Biochemist: The target is the T6SS immunity protein Tdi1 C-terminal domain-containing protein from Pseudoxanthomonas.

Target sequence: MAITLDELSVALGEAGRDTLLADWHWLTGEGVQPLMLTLAGDAFVQLVGDDGIYLLDCAQGLLQKVADDVPEFLAQLGNADFVADAFRFDLVAPRIREGGLPAAGQVLALRVPLPLGGLLETDNLEPAELAAHFALTGQLHAQVAALAPGQAVSDISFATE

Starting minibinder: SDEEWDEILKEIRMLARLFDLDEEEFEEVLEAMREYFEQHGFDPGLLKALGKAIQKVYRRRRQ

Structure prediction before any mutation:
């Protein structure tokens, strides 16, 4: 089965583009604009006053610049190695082949997040709603980033929306 | 040519879905690309022109 870029992406749908990433503002700043969402639960974004395209890595809680502007980003989408890496093809493709795409508005999220002992592997994927996914991962990584060396991850808590 | 424009239109429709452009934003990008195509034809600058049109939409969104 051939897997397309469209299948590796998730439409925003009714999720509010201005509020979707609110729990990530500690890393992105306010005013962040999602351009494209990946099935693996990451987001390509632009930041206030910056034409650069950044990949918000929700599994690791990192923000990485991948292009200087939209024209360069479109060129990168034509690069198979970039797409495979940025959309986490090796992680999600086996899940798609076995269980098909999740419902519209869902991503394949880590059932057990990495900071809580989960592994970045296909067996740890489960469907999750866009809004819940970005909220929970954002809240998790905000708390992980605030931990002093040696603090237990059991002190982490979530707000349910 | 009409065949070349039909190919461009297919690409623009796919990208509009991926970038979550609403109908007004899609029409804006489409009009910019048609103007570019009428002036330049199917040339190597087409992808860059498309990127610039989409970037104009996103710059407006950030305001």
């Amino acid at each position: 089965m051939a897997i397309t870029l469209d299948e590796l992406s998730v439409a925003l749908g009714e999720a509010g583009r201005d509020t979707l990433l609110a729990d990530w503002h500690w890393l992105t700043g306010e005013g962040v604009q999602p351009l494209m969402l990946t099935l693996a639960g990451d987001a390509f974004v632009q930041l206030v006053g910056d034409d650069g395209i950044y990949l918000l890595d929700c599994a690791q809680g990192l923000l990485q610049k991948v292009a200087d502007d939209v024209p360069e980003f479109l060129a990168q989408l034509g690069n198979a190695d970039f797409v495979a890496d940025a959309f986490r093809f090796d992680l999600v493709a086996p899940r798609i082949r076995e269980g098909g795409l999740p419902a519209a508005g869902q991503v394949l999220a880590l059932r057990v997040p990495l900071p809580l002992g989960g592994l970045l592997e296909t067996d740890n994927l489960e469907p999750a709603e866009l809004a819940a996914h970005f909220a929970l991962t954002g809240q998790l990584h905000a708390q992980v980033a605030a931990l002093a060396p040696g603090q237990a991850v059991s002190d982490i808590s979530f707000a349910t929306e | 040519s009409d065949e070349e424009w039909d190919e461009i239109l297919k690409e623009i429709r796919m990208l509009a879905r991926l970038f979550d452009l609403d109908e007004e934003e899609f029409e804006e990008v489409l009009e910019a690309m048609r103007e570019y195509f009428e002036q330049h034809g199917f040339d190597p600058g087409l992808l860059k022109a498309l990127g610039k049109a989409i970037q104009k939409v996103y710059r407006r969104r950030r305001q």

Structural biologist: All structures and outcomes here come from computational predictions, not from measurements.

Biochemist: The first trial is L47F, in the binder's third helix, where leucine packs against the target's L74. What happens?

Structural biologist: Predicted affinity decreases. Phenylalanine only grazes L74, so the flat ring probably fits this spot less well than branched leucine. The starting sequence remains the working design.

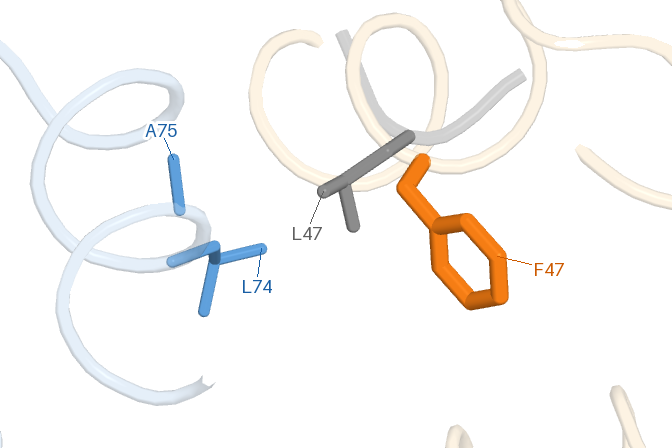
L47F beside target L74 and A75, with the old side chain in gray, the new one in orange and target residues in blue. Dashes in these pictures mark polar contacts in a single prediction; the discussion ignores those that don't recur across predictions.

Biochemist: In the same helix, Q55 rests against the target's V70 and hydrogen-bonds to its backbone. What about Q55N?

Structural biologist: That is expected to hurt badly, and is dropped. The prediction finds no reliable pose, so the new contacts are unknown. Asparagine keeps the amide but is one carbon shorter, perhaps too short to reach that backbone.

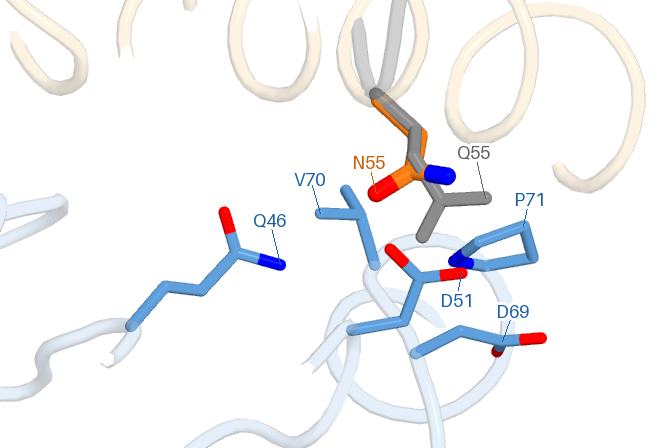
Q55N with target Q46, D51, D69, V70 and P71.

Biochemist: F19, in the binder's first helix, lies against the target's L35, M36, F73 and L74. How does F19I fare?

Structural biologist: Predicted affinity is about the same. Isoleucine only brushes L35 and M36, but binder L18 gains contact with target D6, and binder Y58 with target V70. Those gains may offset the loss. The working design keeps F19.

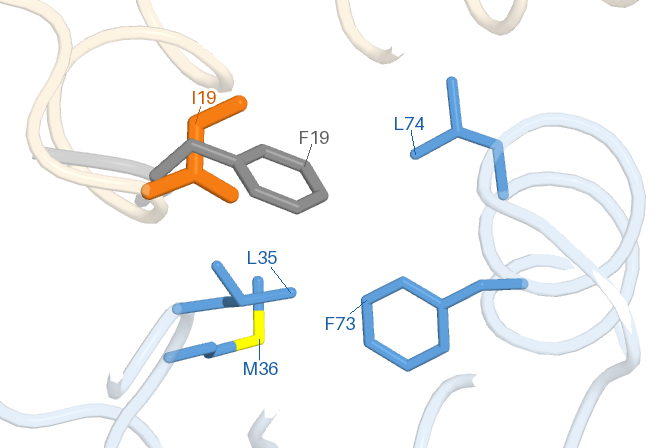
F19I with target L35, M36, F73 and L74.

Biochemist: And Y58L? That third-helix tyrosine packs against L35, on a target strand.

Structural biologist: This version is predicted to bind much more tightly and becomes the working design. Leucine still meets L35. Binder R61 gains contact with target Q33, while binder R62 loses a hydrogen bond to the backbone of target D50. A compact, nonpolar side chain may let the helix settle better, though these contacts hardly explain so large a gain.

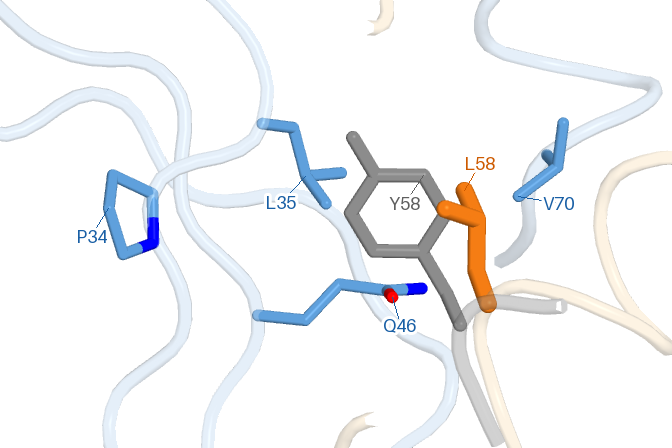
Y58L with target P34, L35, Q46 and V70.

Biochemist: Binder L18, in the first helix, touches the target's L5 and M36. What does L18V do?

Structural biologist: It is expected to hurt, so leucine stays. Valine retains M36 but loses L5, suggesting that the position needs enough nonpolar reach to span both.

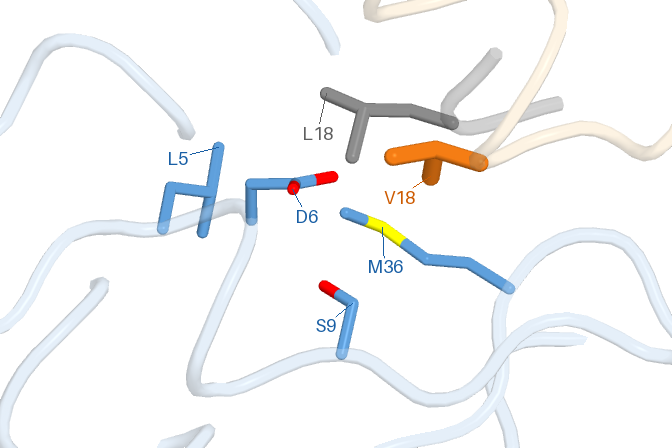
L18V with target L5, D6, S9 and M36.

Biochemist: What of Q55L, replacing the glutamine that packs against target V70 and bonds to its backbone?

Structural biologist: Predicted affinity decreases sharply, and the edit is discarded. No trustworthy pose emerges, so any explanation is tentative, but leucine has no side-chain group that could make the hydrogen bond.

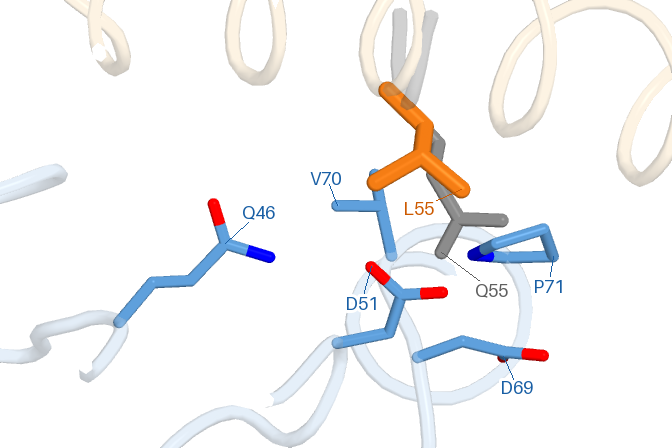
Q55L with target Q46, D51, D69, V70 and P71.

Biochemist: Q55N comes up again, now with L58 in place and the glutamine still bonded to target V70's backbone. How does it go?

Structural biologist: The design is predicted to bind far more weakly, so Q55 stays. This time there is a pose to read: asparagine touches V70 without the hydrogen bond. That supports the idea that the amide needs glutamine's length.

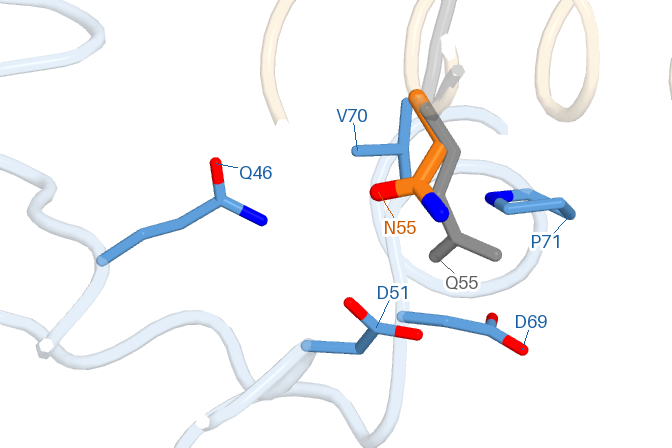
Q55N on the L58 design, with target Q46, D51, D69, V70 and P71.

Biochemist: Then Q55K puts a long, positive side chain where glutamine meets target V70. What is the outcome?

Structural biologist: It is expected to hurt greatly, and is not kept. Lysine lies against the target's D51, D69, V70 and P71 and forms salt bridges with both aspartates, but the backbone hydrogen bond is gone. Surface charge pairs compete with water, and apparently cannot replace that bond.

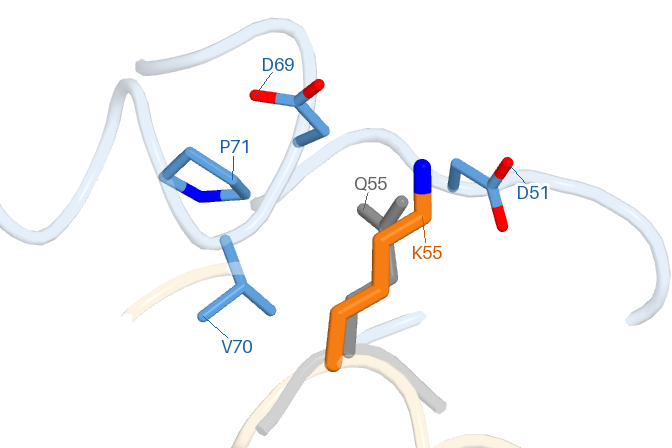
Q55K with target D51, D69, V70 and P71.

Biochemist: The binder's own R17, in its first helix, forms a salt bridge with target D6. Does R17K change anything?

Structural biologist: Predicted affinity is essentially unchanged. Lysine makes the same salt bridge, so either positive side chain seems to serve. The working design retains arginine.

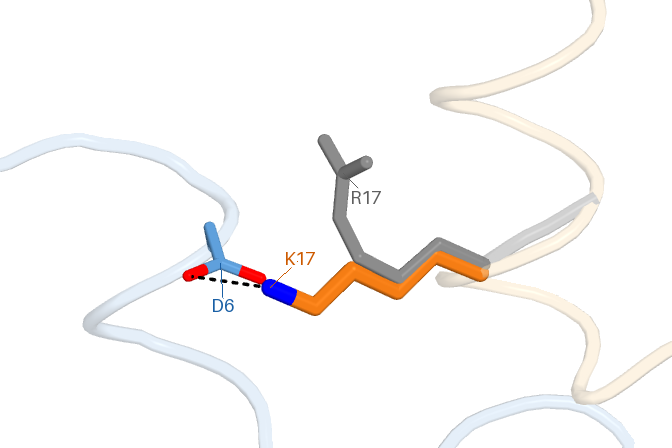
Binder edit R17K with target D6.

Biochemist: D20, in the loop after that helix, has a salt bridge to the target's R17 in the working design. What about D20E?

Structural biologist: Predicted affinity increases, and E20 joins L58 in the working design. Glutamate gives up the salt bridge, settles against A11 and L12 in a target loop, and hydrogen-bonds to the backbone of L12. The extra carbon probably supplies the reach for that fit.

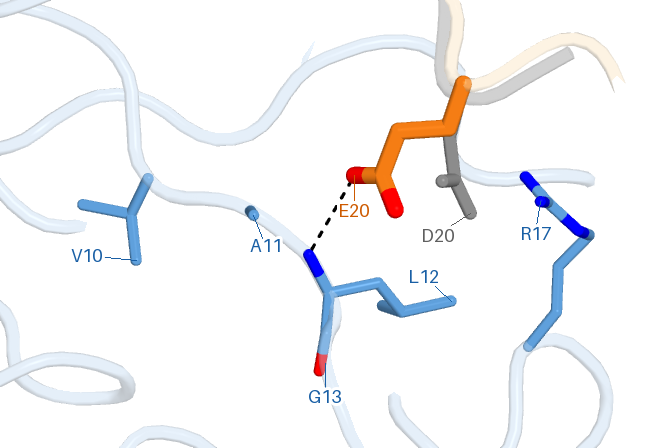
D20E with target V10, A11, L12, G13 and R17.

Biochemist: How does L18K go, with lysine replacing the leucine that spans target L5 and M36?

Structural biologist: It is predicted to bind more weakly, and is set aside. Lysine touches the target's M36 and D6, forms a salt bridge with D6 and hydrogen-bonds to S9. The backbone of binder E20 also gains a hydrogen bond to target R17. But L5 is lost, as with valine, and that nonpolar contact seems worth more than the polar additions.

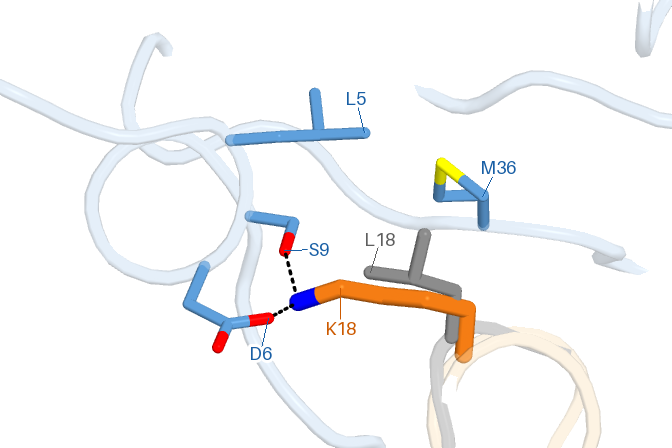
L18K with target L5, D6, S9 and M36.

Biochemist: K48, in the binder's third helix, only skims target P71. What does K48R bring?

Structural biologist: No real change in predicted affinity. Arginine skims P71 too, so this similar side chain probably has little to act on at the interface's edge. K48 remains.

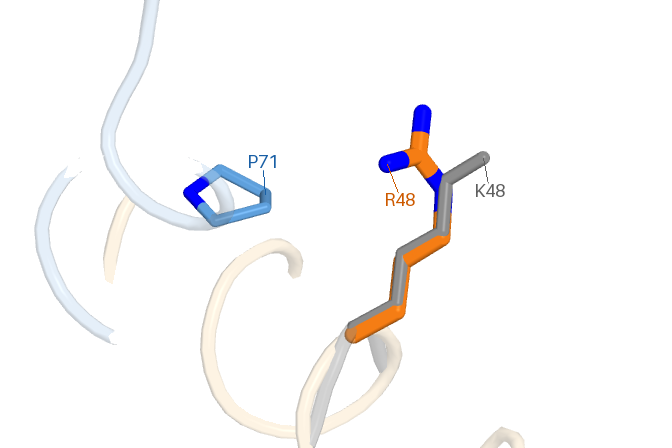
K48R with target P71.

Biochemist: And E31A, in the binder's second helix, where glutamate has no lasting contact with the target?

Structural biologist: It is expected neither to help nor to hurt, and is not carried forward. Alanine makes no lasting contact either, consistent with a position away from the binding face.

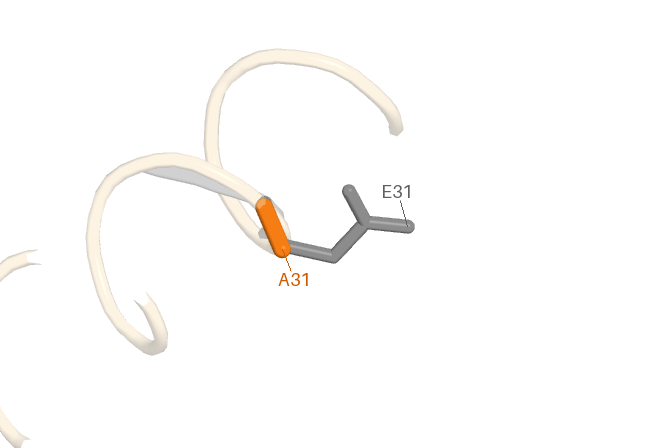
E31A, with no target residue near enough to be drawn.

Biochemist: Binder E20 sits against target A11 and L12 and bonds to the L12 backbone. What happens with E20G?

Structural biologist: Predicted affinity decreases steeply, so glutamate stays. Glycine makes only glancing contact with the target's L12, E14 and R17, though binder L50 gains packing against target L74. Without a side chain, the position offers neither glutamate's hydrogen bond nor aspartate's salt bridge, and the loop may also become floppier.

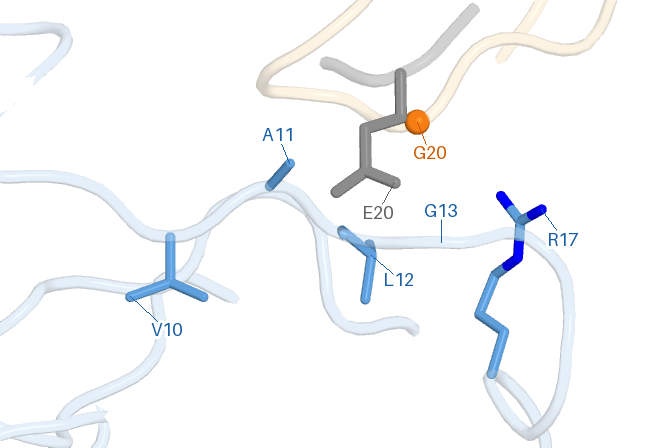
E20G with target V10, A11, L12, G13 and R17.

Biochemist: R61, near the end of the binder's third helix, lies against the target's Q33 and R17, putting two positive charges close together. How does R61Q fare?

Structural biologist: It is expected to hurt, and is left out. Glutamine removes the like-charge pairing but holds no steady contact with the target. Arginine's long reach and packing apparently outweigh any repulsion.

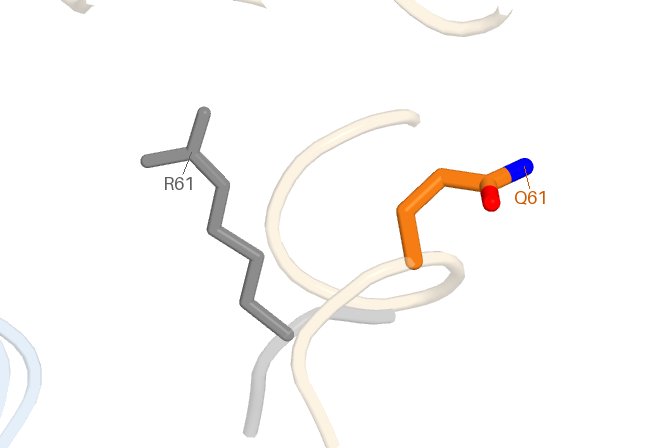
R61Q, with the old binder laid onto the new pose and no target residue near enough to be drawn.

Biochemist: What about L18D, at the leucine packed against target L5 and M36?

Structural biologist: The design is predicted to bind much more weakly, and L18 is kept. The pose is too uncertain to read contacts from. A short, charged side chain is plausibly a poor match for two nonpolar partners, in line with the valine and lysine results.

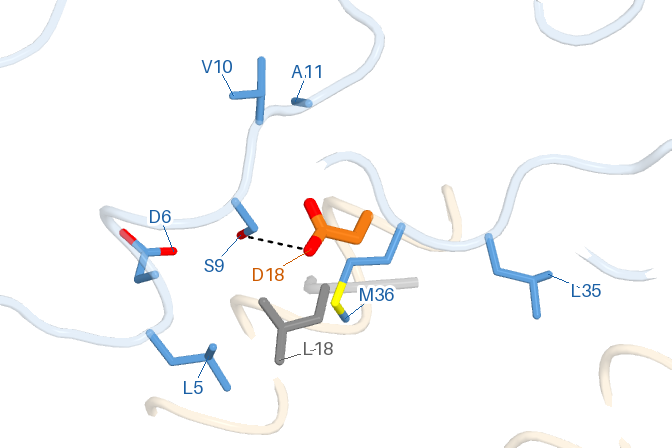
L18D with target L5, D6, S9, V10, A11, L35 and M36.

Biochemist: Binder Q55 now packs against target D51 as well as V70, and still bonds to the V70 backbone. What does Q55M do?

Structural biologist: There is a large decrease in predicted affinity, so glutamine remains. Methionine has similar length and still touches V70, but loses D51 and the hydrogen bond. Taken with the other replacements, this suggests that the position needs both the length and the amide.

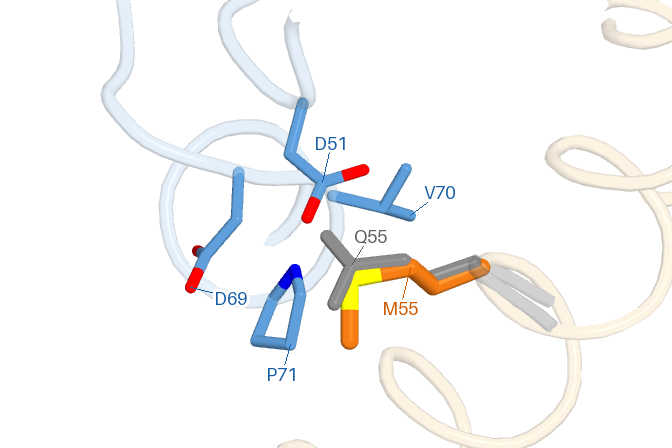
Q55M with target D51, D69, V70 and P71.

Biochemist: G51, in the binder's third helix, makes faint contact with the target's V70, P71 and L74. And G51Y?

Structural biologist: That is expected to hurt considerably, and is not adopted. Tyrosine packs against P71 and L74, and the backbone of binder R61 gains a hydrogen bond to target Q33. However, binder L18 loses target L5, and binder L47 loses target L74. The bulky ring probably wedges the binder out of its close fit.

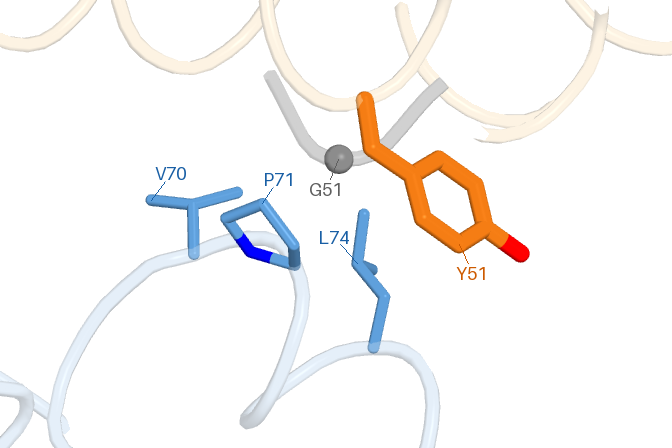
G51Y with target V70, P71 and L74.

Biochemist: How about R61I, replacing the arginine that lies along target R17 and Q33?

Structural biologist: It is predicted to bind far more weakly, and R61 stays. Like glutamine, isoleucine keeps no steady hold on the target. It is shorter still and less favorable in a helix, which may explain the larger loss.

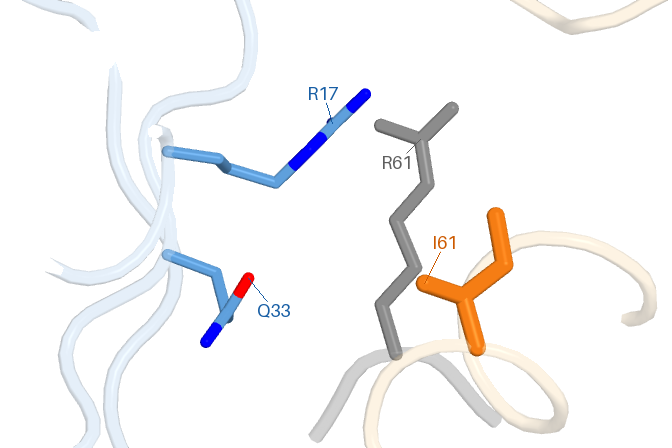
R61I with target R17 and Q33.

Biochemist: Which design comes out best overall?

Structural biologist: The one carrying D20E/Y58L. It is predicted to bind much more tightly than the starting design, and its interface is modelled with confidence.

Final sequence: SDEEWDEILKEIRMLARLFELDEEEFEEVLEAMREYFEQHGFDPGLLKALGKAIQKVLRRRRQ

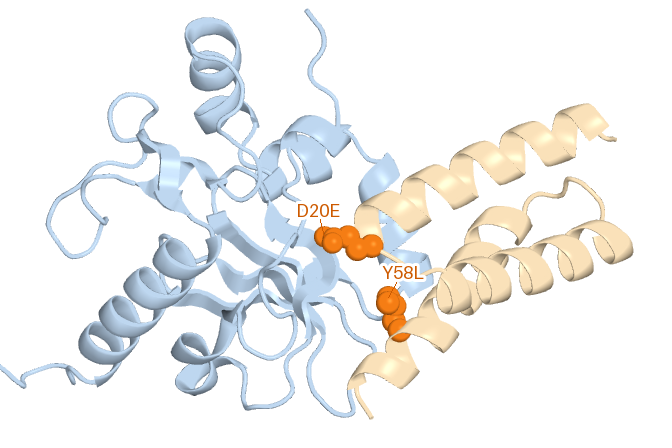
The final complex, with the target in pale blue, the binder in pale orange and the side chains that differ from the start as orange spheres.

Biochemist: So what does this target want from a binder?

Structural biologist: The predictions favor a close-fitting nonpolar core. Binder L18 spans target L5 and M36, and L47 meets target L74. At 58, leucine is strongly preferred to tyrosine against target L35. Binder F19 covers target L35, M36, F73 and L74, though isoleucine is tolerated. Binder L15 and I54 add packing against target L74 and V70 respectively, but neither is varied here.

Around that core, the predictions favor polar side chains that reach the target's backbone: glutamine at 55 for V70 and glutamate at 20 for L12. Binder position 17 takes arginine or lysine opposite target D6, and 61 prefers arginine along target Q33 and R17. Binder R59 and R62 form salt bridges with target D51, though their contribution is untested.

The predictions argue against replacing Q55, shortening or charging L18, putting glycine at 20, shortening R61, or adding an aromatic ring at 47 or 51. Extra salt bridges do not appear to repay the loss of well-fitted packing or a hydrogen bond to the target's backbone.